The target is a ricin B lectin domain-containing protein from the fungus Rickenella mellea; the sequence here may be just one domain of it. The binding site lies mostly on strands and loops, where exposed leucine, methionine, valine and tyrosine side chains sit among polar and charged ones.

Target sequence: MMIPQQPHITGELVPTARYRIQNVRWPLSYLELPDPNDGSEVISALDQNKKTQFWNVLDLGHGKHSIMNQGSAKYANSGPRGKDGSPIVGSSNVQELKITECSVKGTYTIGPTDGTLFWGLPDERVGAQLQLDAIPTERNLWLFIRVD

The starting design is a 94-residue minibinder that meets this site mainly through its first two helices.

Starting sequence: DLIRILRAHARIIVHHALADDEEMVEVFAKGSVRLVRQMVEEGDRSVAREIRKVLRRLEKEADRTTNERIKQIIRRAIREIKRLMREYGWDDAQ

Backbone model:
Amino acid sequence: MMIPQQPHITGELVPTARYRIQNVRWPLSYLELPDPNDGSEVISALDQNKKTQFWNVLDLGHGKHSIMNQGSAKYANSGPRGKDGSPIVGSSNVQELKITECSVKGTYTIGPTDGTLFWGLPDERVGAQLQLDAIPTERNLWLFIRVD
Amino acid sequence: DLIRILRAHARIIVHHALADDEEMVEVFAKGSVRLVRQMVEEGDRSVAREIRKVLRRLEKEADRTTNERIKQIIRRAIREIKRLMREYGWDDAQ
Repeated sequence: MMIPQQPHITGELVPTARYRIQNVRWPLSYLELPDPNDGSEVISALDQNKKTQFWNVLDLGHGKHSIMNQGSAKYANSGPRGKDGSPIVGSSNVQELKITECSVKGTYTIGPTDGTLFWGLPDERVGAQLQLDAIPTERNLWLFIRVD
Repeated sequence: DLIRILRAHARIIVHHALADDEEMVEVFAKGSVRLVRQMVEEGDRSVAREIRKVLRRLEKEADRTTNERIKQIIRRAIREIKRLMREYGWDDAQ
């Protein structure tokens, strides 16, 4: 793993804090929720150090978390019936998420709590839609970089 | 478990209010209102008592803080949560 320009979280637990969330496969890709309306898609973006790219991650215990966008106070949510290809959207309704450190220290998967689906990007393009994948690869690995 | 998440929001609000971090108080106050809306729409009235405990904690912080912006942010959130509970018949007082 290449050491990023900024320190990122390592360890079994992602502490409650505000983070930028960076893709491991495509290190220029950061998660953003640019549109505050319910149902708007979470997308990849270049790092612009702005509120729509900051995510409040809450440790709820037992490997469960919630993830809320700083810009809109909307929760990242893939819906109750998420499947392979389902988008992650901004929602007024919270979803509990499972965040798990992988064998490469400091890399994490994110997904619904049943553990069978994983947040991923389909490619490196700016504006790529965050989606659920059934088969995780490096594009489903994330770094959590604290926002001061 | 929405009530666990709401309690976490209240802790975060108090923490940032003590630090005079108006932005973080505002973000989590908005989240708290949304959580209560989700709770009342789900219809499980058994959590109403726990929501009232959260309100008392927030009222205490609103009374304590000398930051007028934070005071108003918290009080607005309390008003909205009380309105939601009243709308769904969860409020024991008039």

All structures and binding effects described here are predicted by computation, and none is measured in a laboratory. Each round makes substitutions in the working design, the best binder so far, and is judged against it.

## Round 1: positions 34 and 38

What is the binding outcome of changing arginine 34 to tryptophan and glutamine 38 to leucine?

Prediction: Greatly impaired binding, so neither is kept. On the binder's second helix, Arg34 hydrogen-bonds to the backbone of target Ser72 and Ala73, and Gln38 to that of target Val94. With both replaced by hydrophobic residues, no reliable bound arrangement emerges. Losing those bonds may be responsible, but the two effects cannot be separated.

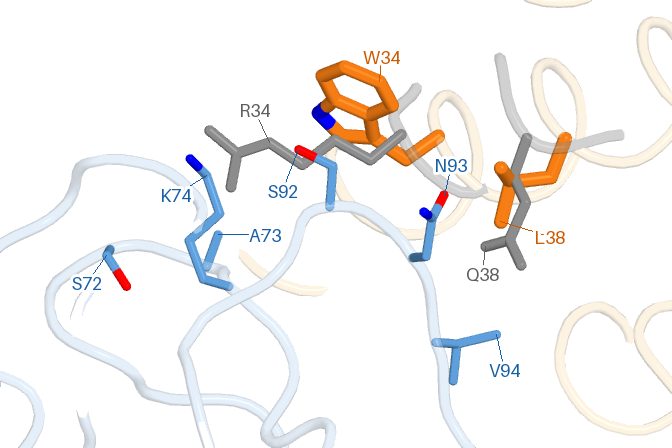
Arginine 34 to tryptophan and glutamine 38 to leucine, with old side chains gray, new ones orange, and target residues, including Ala73, Lys74 and Asn93, blue. In every panel, a dashed line is a polar contact in that particular model; the text counts only contacts that most of the models share.

## Round 2: position 24

How does methionine 24 to leucine rate as a modification?

Prediction: Very harmful, most likely, and methionine stays. Binder Met24, on the second helix, only grazes target Arg18, Asn56 and Gln70, while leucine rests against Arg18. These contacts do not explain so large a decline.

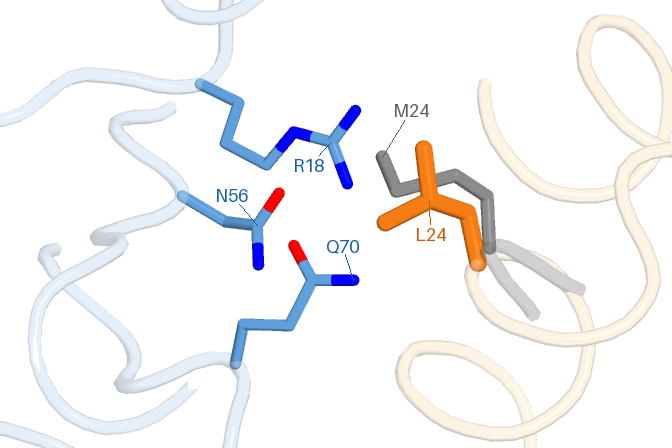
Methionine 24 to leucine, beside target Arg18, Asn56 and Gln70.

## Round 3: position 38

Is the binder improved by changing glutamine 38 to threonine?

Prediction: It appears not; binding worsens sharply, and glutamine stays. Binder Gln38 lies against target Asn93 and hydrogen-bonds to the Val94 backbone. Threonine offers only a hydrogen bond to Asn93, and binder Leu35 also loses contact with target Tyr75. The shorter, branched side chain probably lacks the reach this target loop requires.

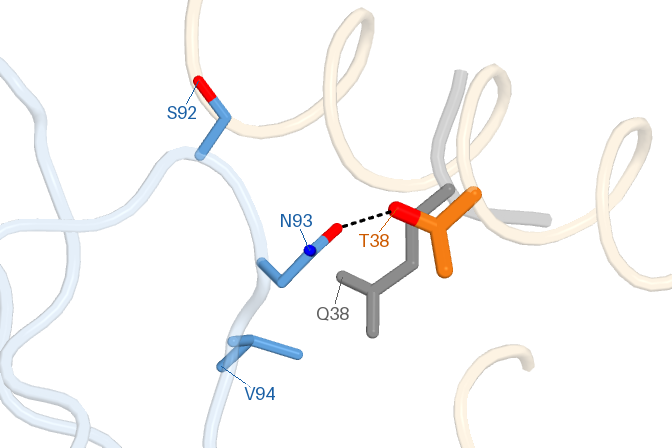
Glutamine 38 to threonine, with target Ser92, Asn93 and Val94.

## Round 4: position 5

Does isoleucine 5 to glutamate represent an improvement in binding?

Prediction: No, a large regression, which is discarded. Ile5, on the binder's first helix, nestles against target Leu60 and Val94. With glutamate the binder docks differently, and the new side chain meets target Lys98, Asp114 and Gly115, forming a salt bridge with the lysine. A charge probably suits the original hydrophobic patch poorly.

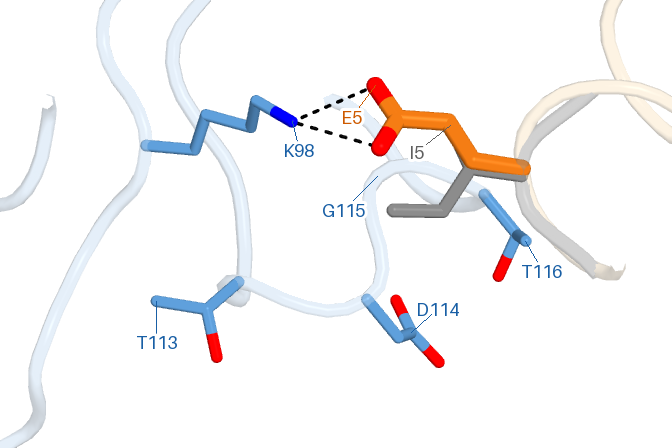
Isoleucine 5 to glutamate near target Lys98, Asp114 and Gly115, with the old binder laid onto the new pose.

## Round 5: position 12

What happens to binding on changing isoleucine 12 to lysine?

Prediction: Impaired binding, so the working design is unchanged. Ile12, on the binder's first helix, contacts target Leu58. Lysine keeps that contact and also reaches target Thr16, but placing a charge beside a leucine may cost more than the extra reach returns.

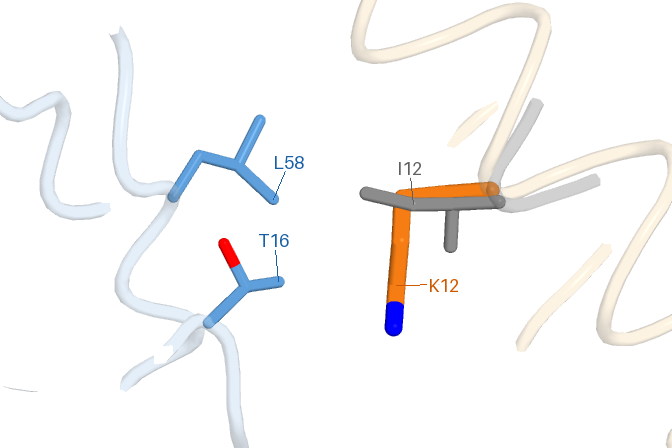
Isoleucine 12 to lysine, with target Thr16 and Leu58.

## Round 6: position 34

How does arginine 34 to asparagine rate?

Prediction: Beneficial, most likely, and Asn34 enters the working design. Binder Arg34 makes several contacts but holds its positive charge close to target Lys74. Asparagine keeps the hydrogen bond to the target's Ala73 backbone and the contact with Ser92, while binder Val27 gains contact with target Gln70. The likely advantage is removing repulsion while preserving a backbone bond.

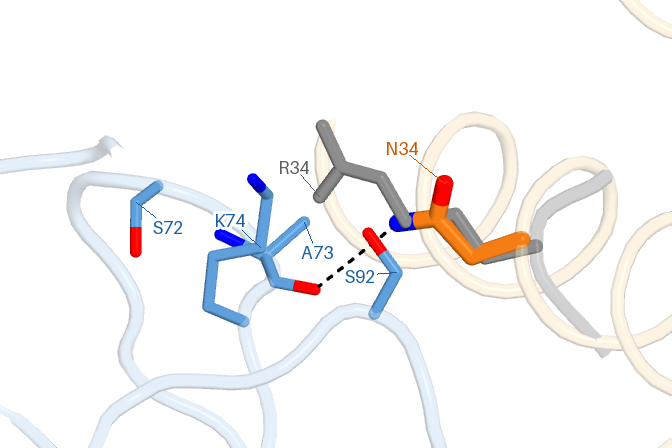
Arginine 34 to asparagine, with target Ser72, Ala73, Lys74 and Ser92.

## Round 7: position 24

With Asn34 in place, is the binder improved by methionine 24 to leucine?

Prediction: It appears not; binding again worsens greatly, and methionine stays. Binder Met24 now sits against target Arg18, and leucine does the same. Leucine is branched and less flexible, but the contacts reveal no cause for the loss.

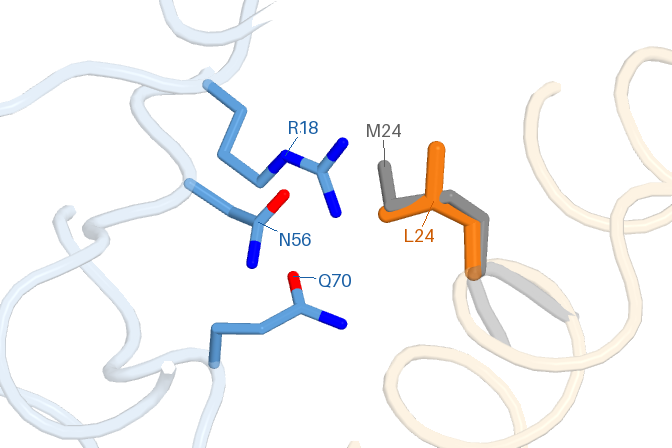
Methionine 24 to leucine, near target Arg18, Asn56 and Gln70.

## Round 8: position 24

Does the methionine 24 to glutamine variant bind the target better?

Prediction: No; binding is neither better nor worse, and the variant is set aside. Glutamine preserves the packing against target Arg18 and adds hydrogen bonds to Arg18, Asn56 and Gln70. Binder Ile5 gains contact with target Glu96 and binder Glu23 bonds to target Gln70, but binder Phe28 loses target Leu58. The new bonds may merely offset that loss and the cost of stripping water from polar groups.

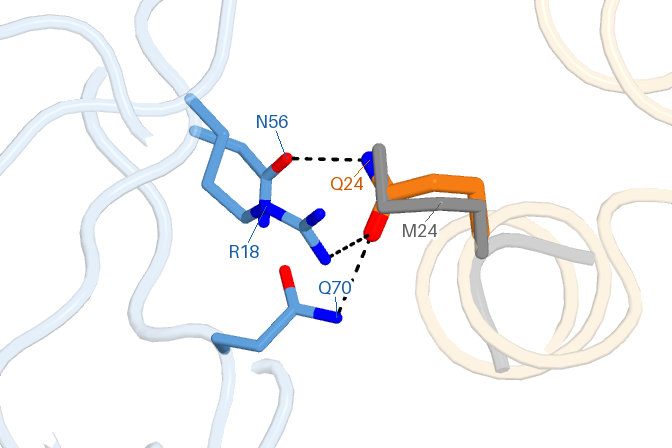
Methionine 24 to glutamine, with target Arg18, Asn56 and Gln70.

## Round 9: position 22

What is the binding outcome of glutamate 22 to proline?

Prediction: Essentially unchanged binding, and glutamate stays. Neither residue makes lasting contact with the target. Proline often disrupts helices, but this position lies early in the binder's second helix, where it may be easier to accommodate.

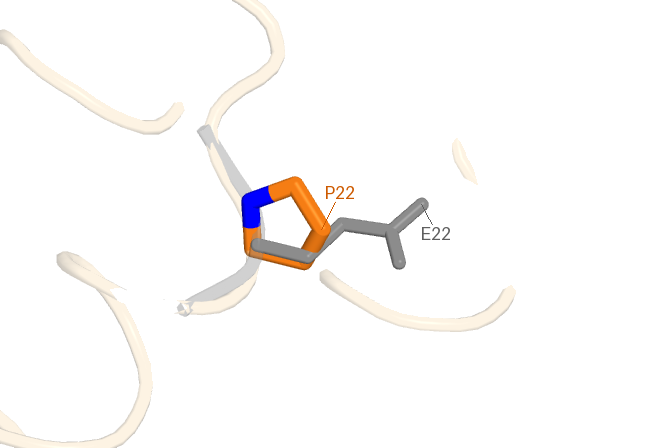
Glutamate 22 to proline, with no target residue close enough to draw.

## Round 10: positions 23 and 34

How do glutamate 23 to arginine and asparagine 34 to valine rate together?

Prediction: Very harmful, most likely, and both are dropped. Binder Glu23 forms salt bridges with target Arg18 and Lys51, and binder Asn34 bonds to the target's Ala73 backbone. The variant cannot be placed on the target with confidence. Arginine would face two positive charges, and valine's side chain cannot hydrogen-bond, so either or both could be responsible.

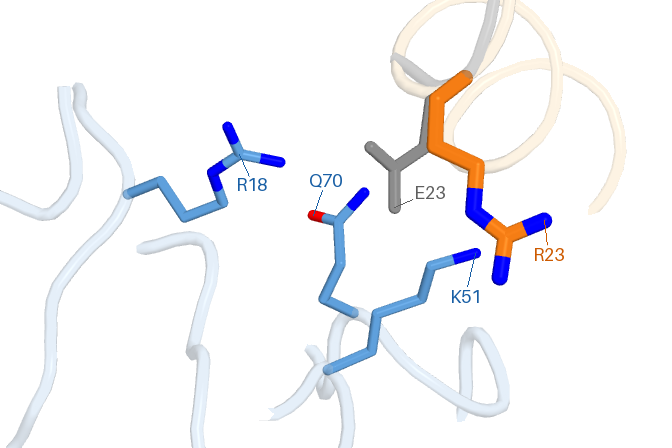
Glutamate 23 to arginine near target Arg18, Lys51 and Gln70, with the variant laid onto the earlier design's pose.

## Round 11: positions 12 and 28

Is the binder improved by isoleucine 12 to valine with phenylalanine 28 to tryptophan?

Prediction: It appears so, and both join the working design. Trp28, on the binder's second helix, covers target Asn56, Leu58 and Met68, as phenylalanine does. The smaller binder Val12 only brushes target Leu58 and Thr16.

Elsewhere, binder Ala8 gains contact with target Leu58, and binder Ile5 with target Glu96. Binder Glu23 and Leu35 stop packing against target Lys51 and Tyr75, respectively. The larger ring may fill the hydrophobic patch better while valine makes room, but neither substitution is tested alone.

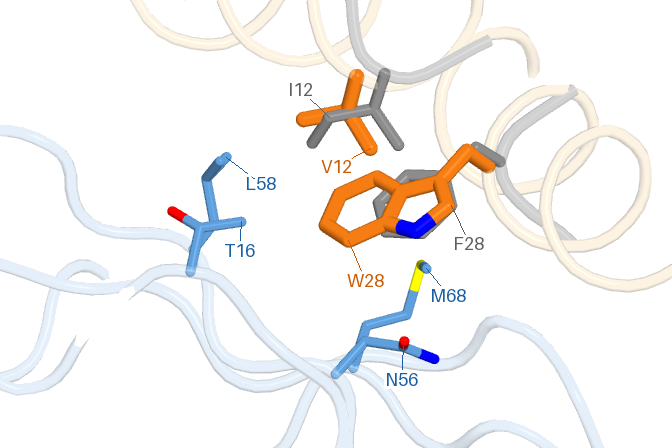
Phenylalanine 28 to tryptophan and isoleucine 12 to valine, with target Thr16, Asn56, Leu58 and Met68.

## Round 12: positions 2 and 4

Do leucine 2 to alanine and arginine 4 to tyrosine represent an improvement in binding?

Prediction: No, a regression, so neither is kept. On the binder's first helix, alanine loses the faint contact Leu2 has with target Val94. Tyrosine lies against target Leu60 and Glu96 and hydrogen-bonds to the latter, but gives up arginine's bond to the Leu60 backbone. That bond may be the more valuable, although the alanine could also contribute.

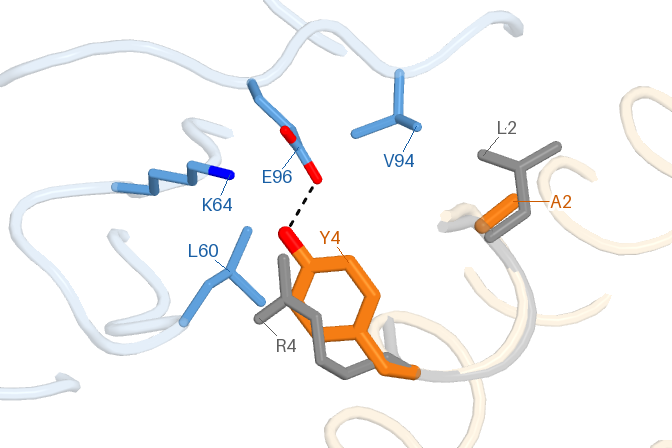
Arginine 4 to tyrosine and leucine 2 to alanine, with target Leu60, Lys64, Val94 and Glu96.

## Round 13: positions 8 and 16

What happens to binding with alanine 8 to leucine and histidine 16 to tyrosine?

Prediction: Binding is about the same, and neither is adopted. On the binder's first helix, Leu8 keeps alanine's contact with target Leu58 and extends to Leu60, while binder Ile5 loses target Glu96. Position 16 does not engage the target steadily with either side chain.

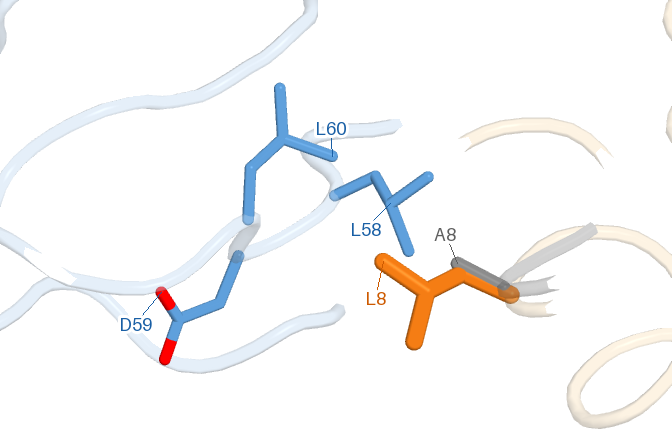
Alanine 8 to leucine, with target Leu58, Asp59 and Leu60.

## Round 14: positions 31 and 38

How do glycine 31 to tyrosine and glutamine 38 to tyrosine rate?

Prediction: Very harmful, most likely, and both are discarded. The backbone of binder Gly31 hydrogen-bonds to target Tyr75, bringing the second helix close to the target. The variant yields no dependable complex. A bulky ring probably obstructs that approach, though replacing binder Gln38, which holds target Asn93 and Val94, might be enough by itself.

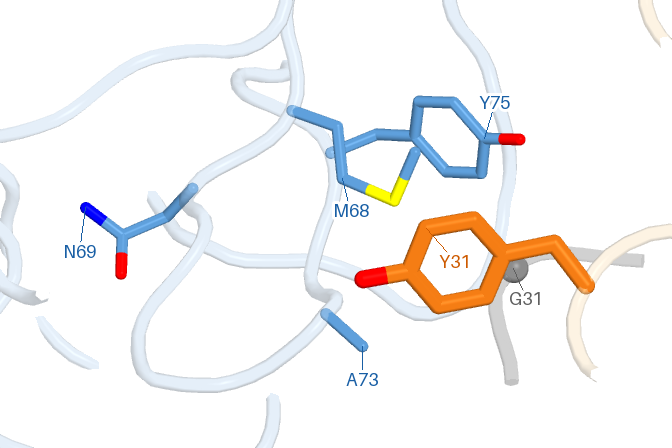
Glycine 31 to tyrosine, with target Met68, Asn69, Ala73 and Tyr75.

## Round 15: position 30

Is the binder improved by lysine 30 to arginine?

Prediction: It appears not; little changes, and lysine stays. Lys30, on the binder's second helix, leans on target Ala73. Arginine keeps this contact and adds packing and a backbone hydrogen bond at target Ser72. Restraining a long, flexible side chain may cancel the gain.

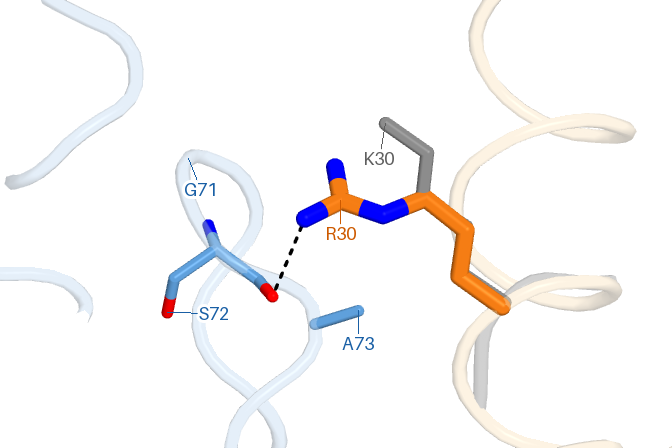
Lysine 30 to arginine, with target Gly71, Ser72 and Ala73.

## Round 16: position 8

Does alanine 8 to leucine on its own improve binding?

Prediction: No; binding is neither better nor worse, and alanine stays. Leucine again spans target Leu58 and Leu60, whereas alanine reaches only Leu58. There seems to be room for the larger side chain but little reward for it.

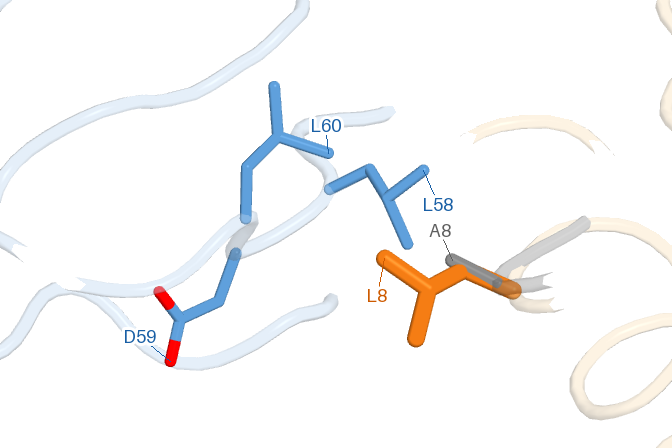
Alanine 8 to leucine, beside target Leu58, Asp59 and Leu60.

## Round 17: positions 1 and 24

What is the binding outcome of aspartate 1 to serine with methionine 24 to leucine?

Prediction: Essentially unchanged binding, and the pair is not adopted. At the binder's tip, Asp1 only skims target Glu96, and serine makes no lasting contact. Leucine, like methionine, rests against target Arg18. Its earlier penalty is absent, perhaps owing to the serine or the round 11 substitutions, but the contacts do not show why.

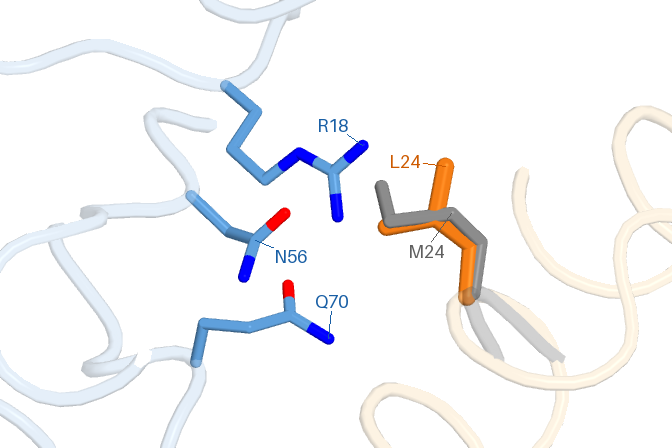
Methionine 24 to leucine, with target Arg18, Asn56 and Gln70.

## What does this target want from a binder?

The best design overall comes from round 11 and carries isoleucine 12 to valine, phenylalanine 28 to tryptophan and arginine 34 to asparagine. It is predicted to bind better than the starting design, with a confidently modelled interface.

Final sequence: DLIRILRAHARVIVHHALADDEEMVEVWAKGSVNLVRQMVEEGDRSVAREIRKVLRRLEKEADRTTNERIKQIIRRAIREIKRLMREYGWDDAQ

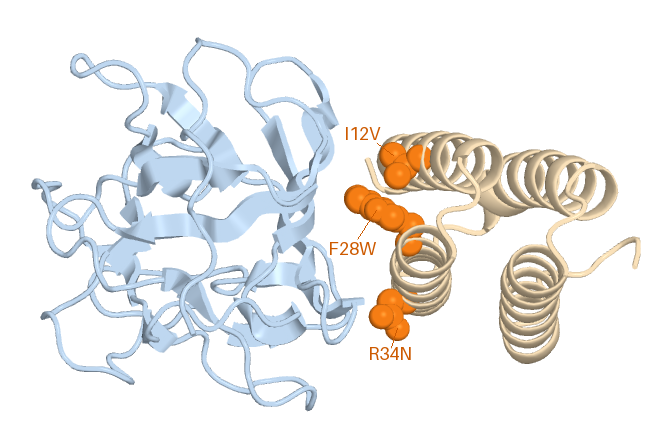
The whole final complex, with the target pale blue, the binder pale orange and side chains that differ from the start as orange spheres.

The predictions favor hydrophobic side chains over the target's hydrophobic patches: binder Ile5 against target Leu60 and Val94, and a large aromatic at binder position 28 over target Leu58 and Met68, best as Trp28 paired with Val12. Binder Gly31 and His9 hydrogen-bond to target Tyr75, and binder Val27 and Leu35 add packing, though these last three are never varied.

Around that center, they favor polar binder residues matched to their surroundings. Glu23 faces target Arg18 and Lys51, while binder Arg4, Asn34 and Gln38 bond to the target's backbone, with Asn34 avoiding a like charge beside target Lys74.

They argue against glutamate at binder position 5, lysine at 12 and shortening Gln38 to threonine. On the evidence of paired substitutions only, they also discourage a positive charge at 23 and bulk at 31. Position 24 accepts methionine or glutamine, while leucine is a risk that depends on context. Positions 8, 16, 22 and 30 tolerate the substitutions tried, and extra contacts alone do not ensure better predicted binding.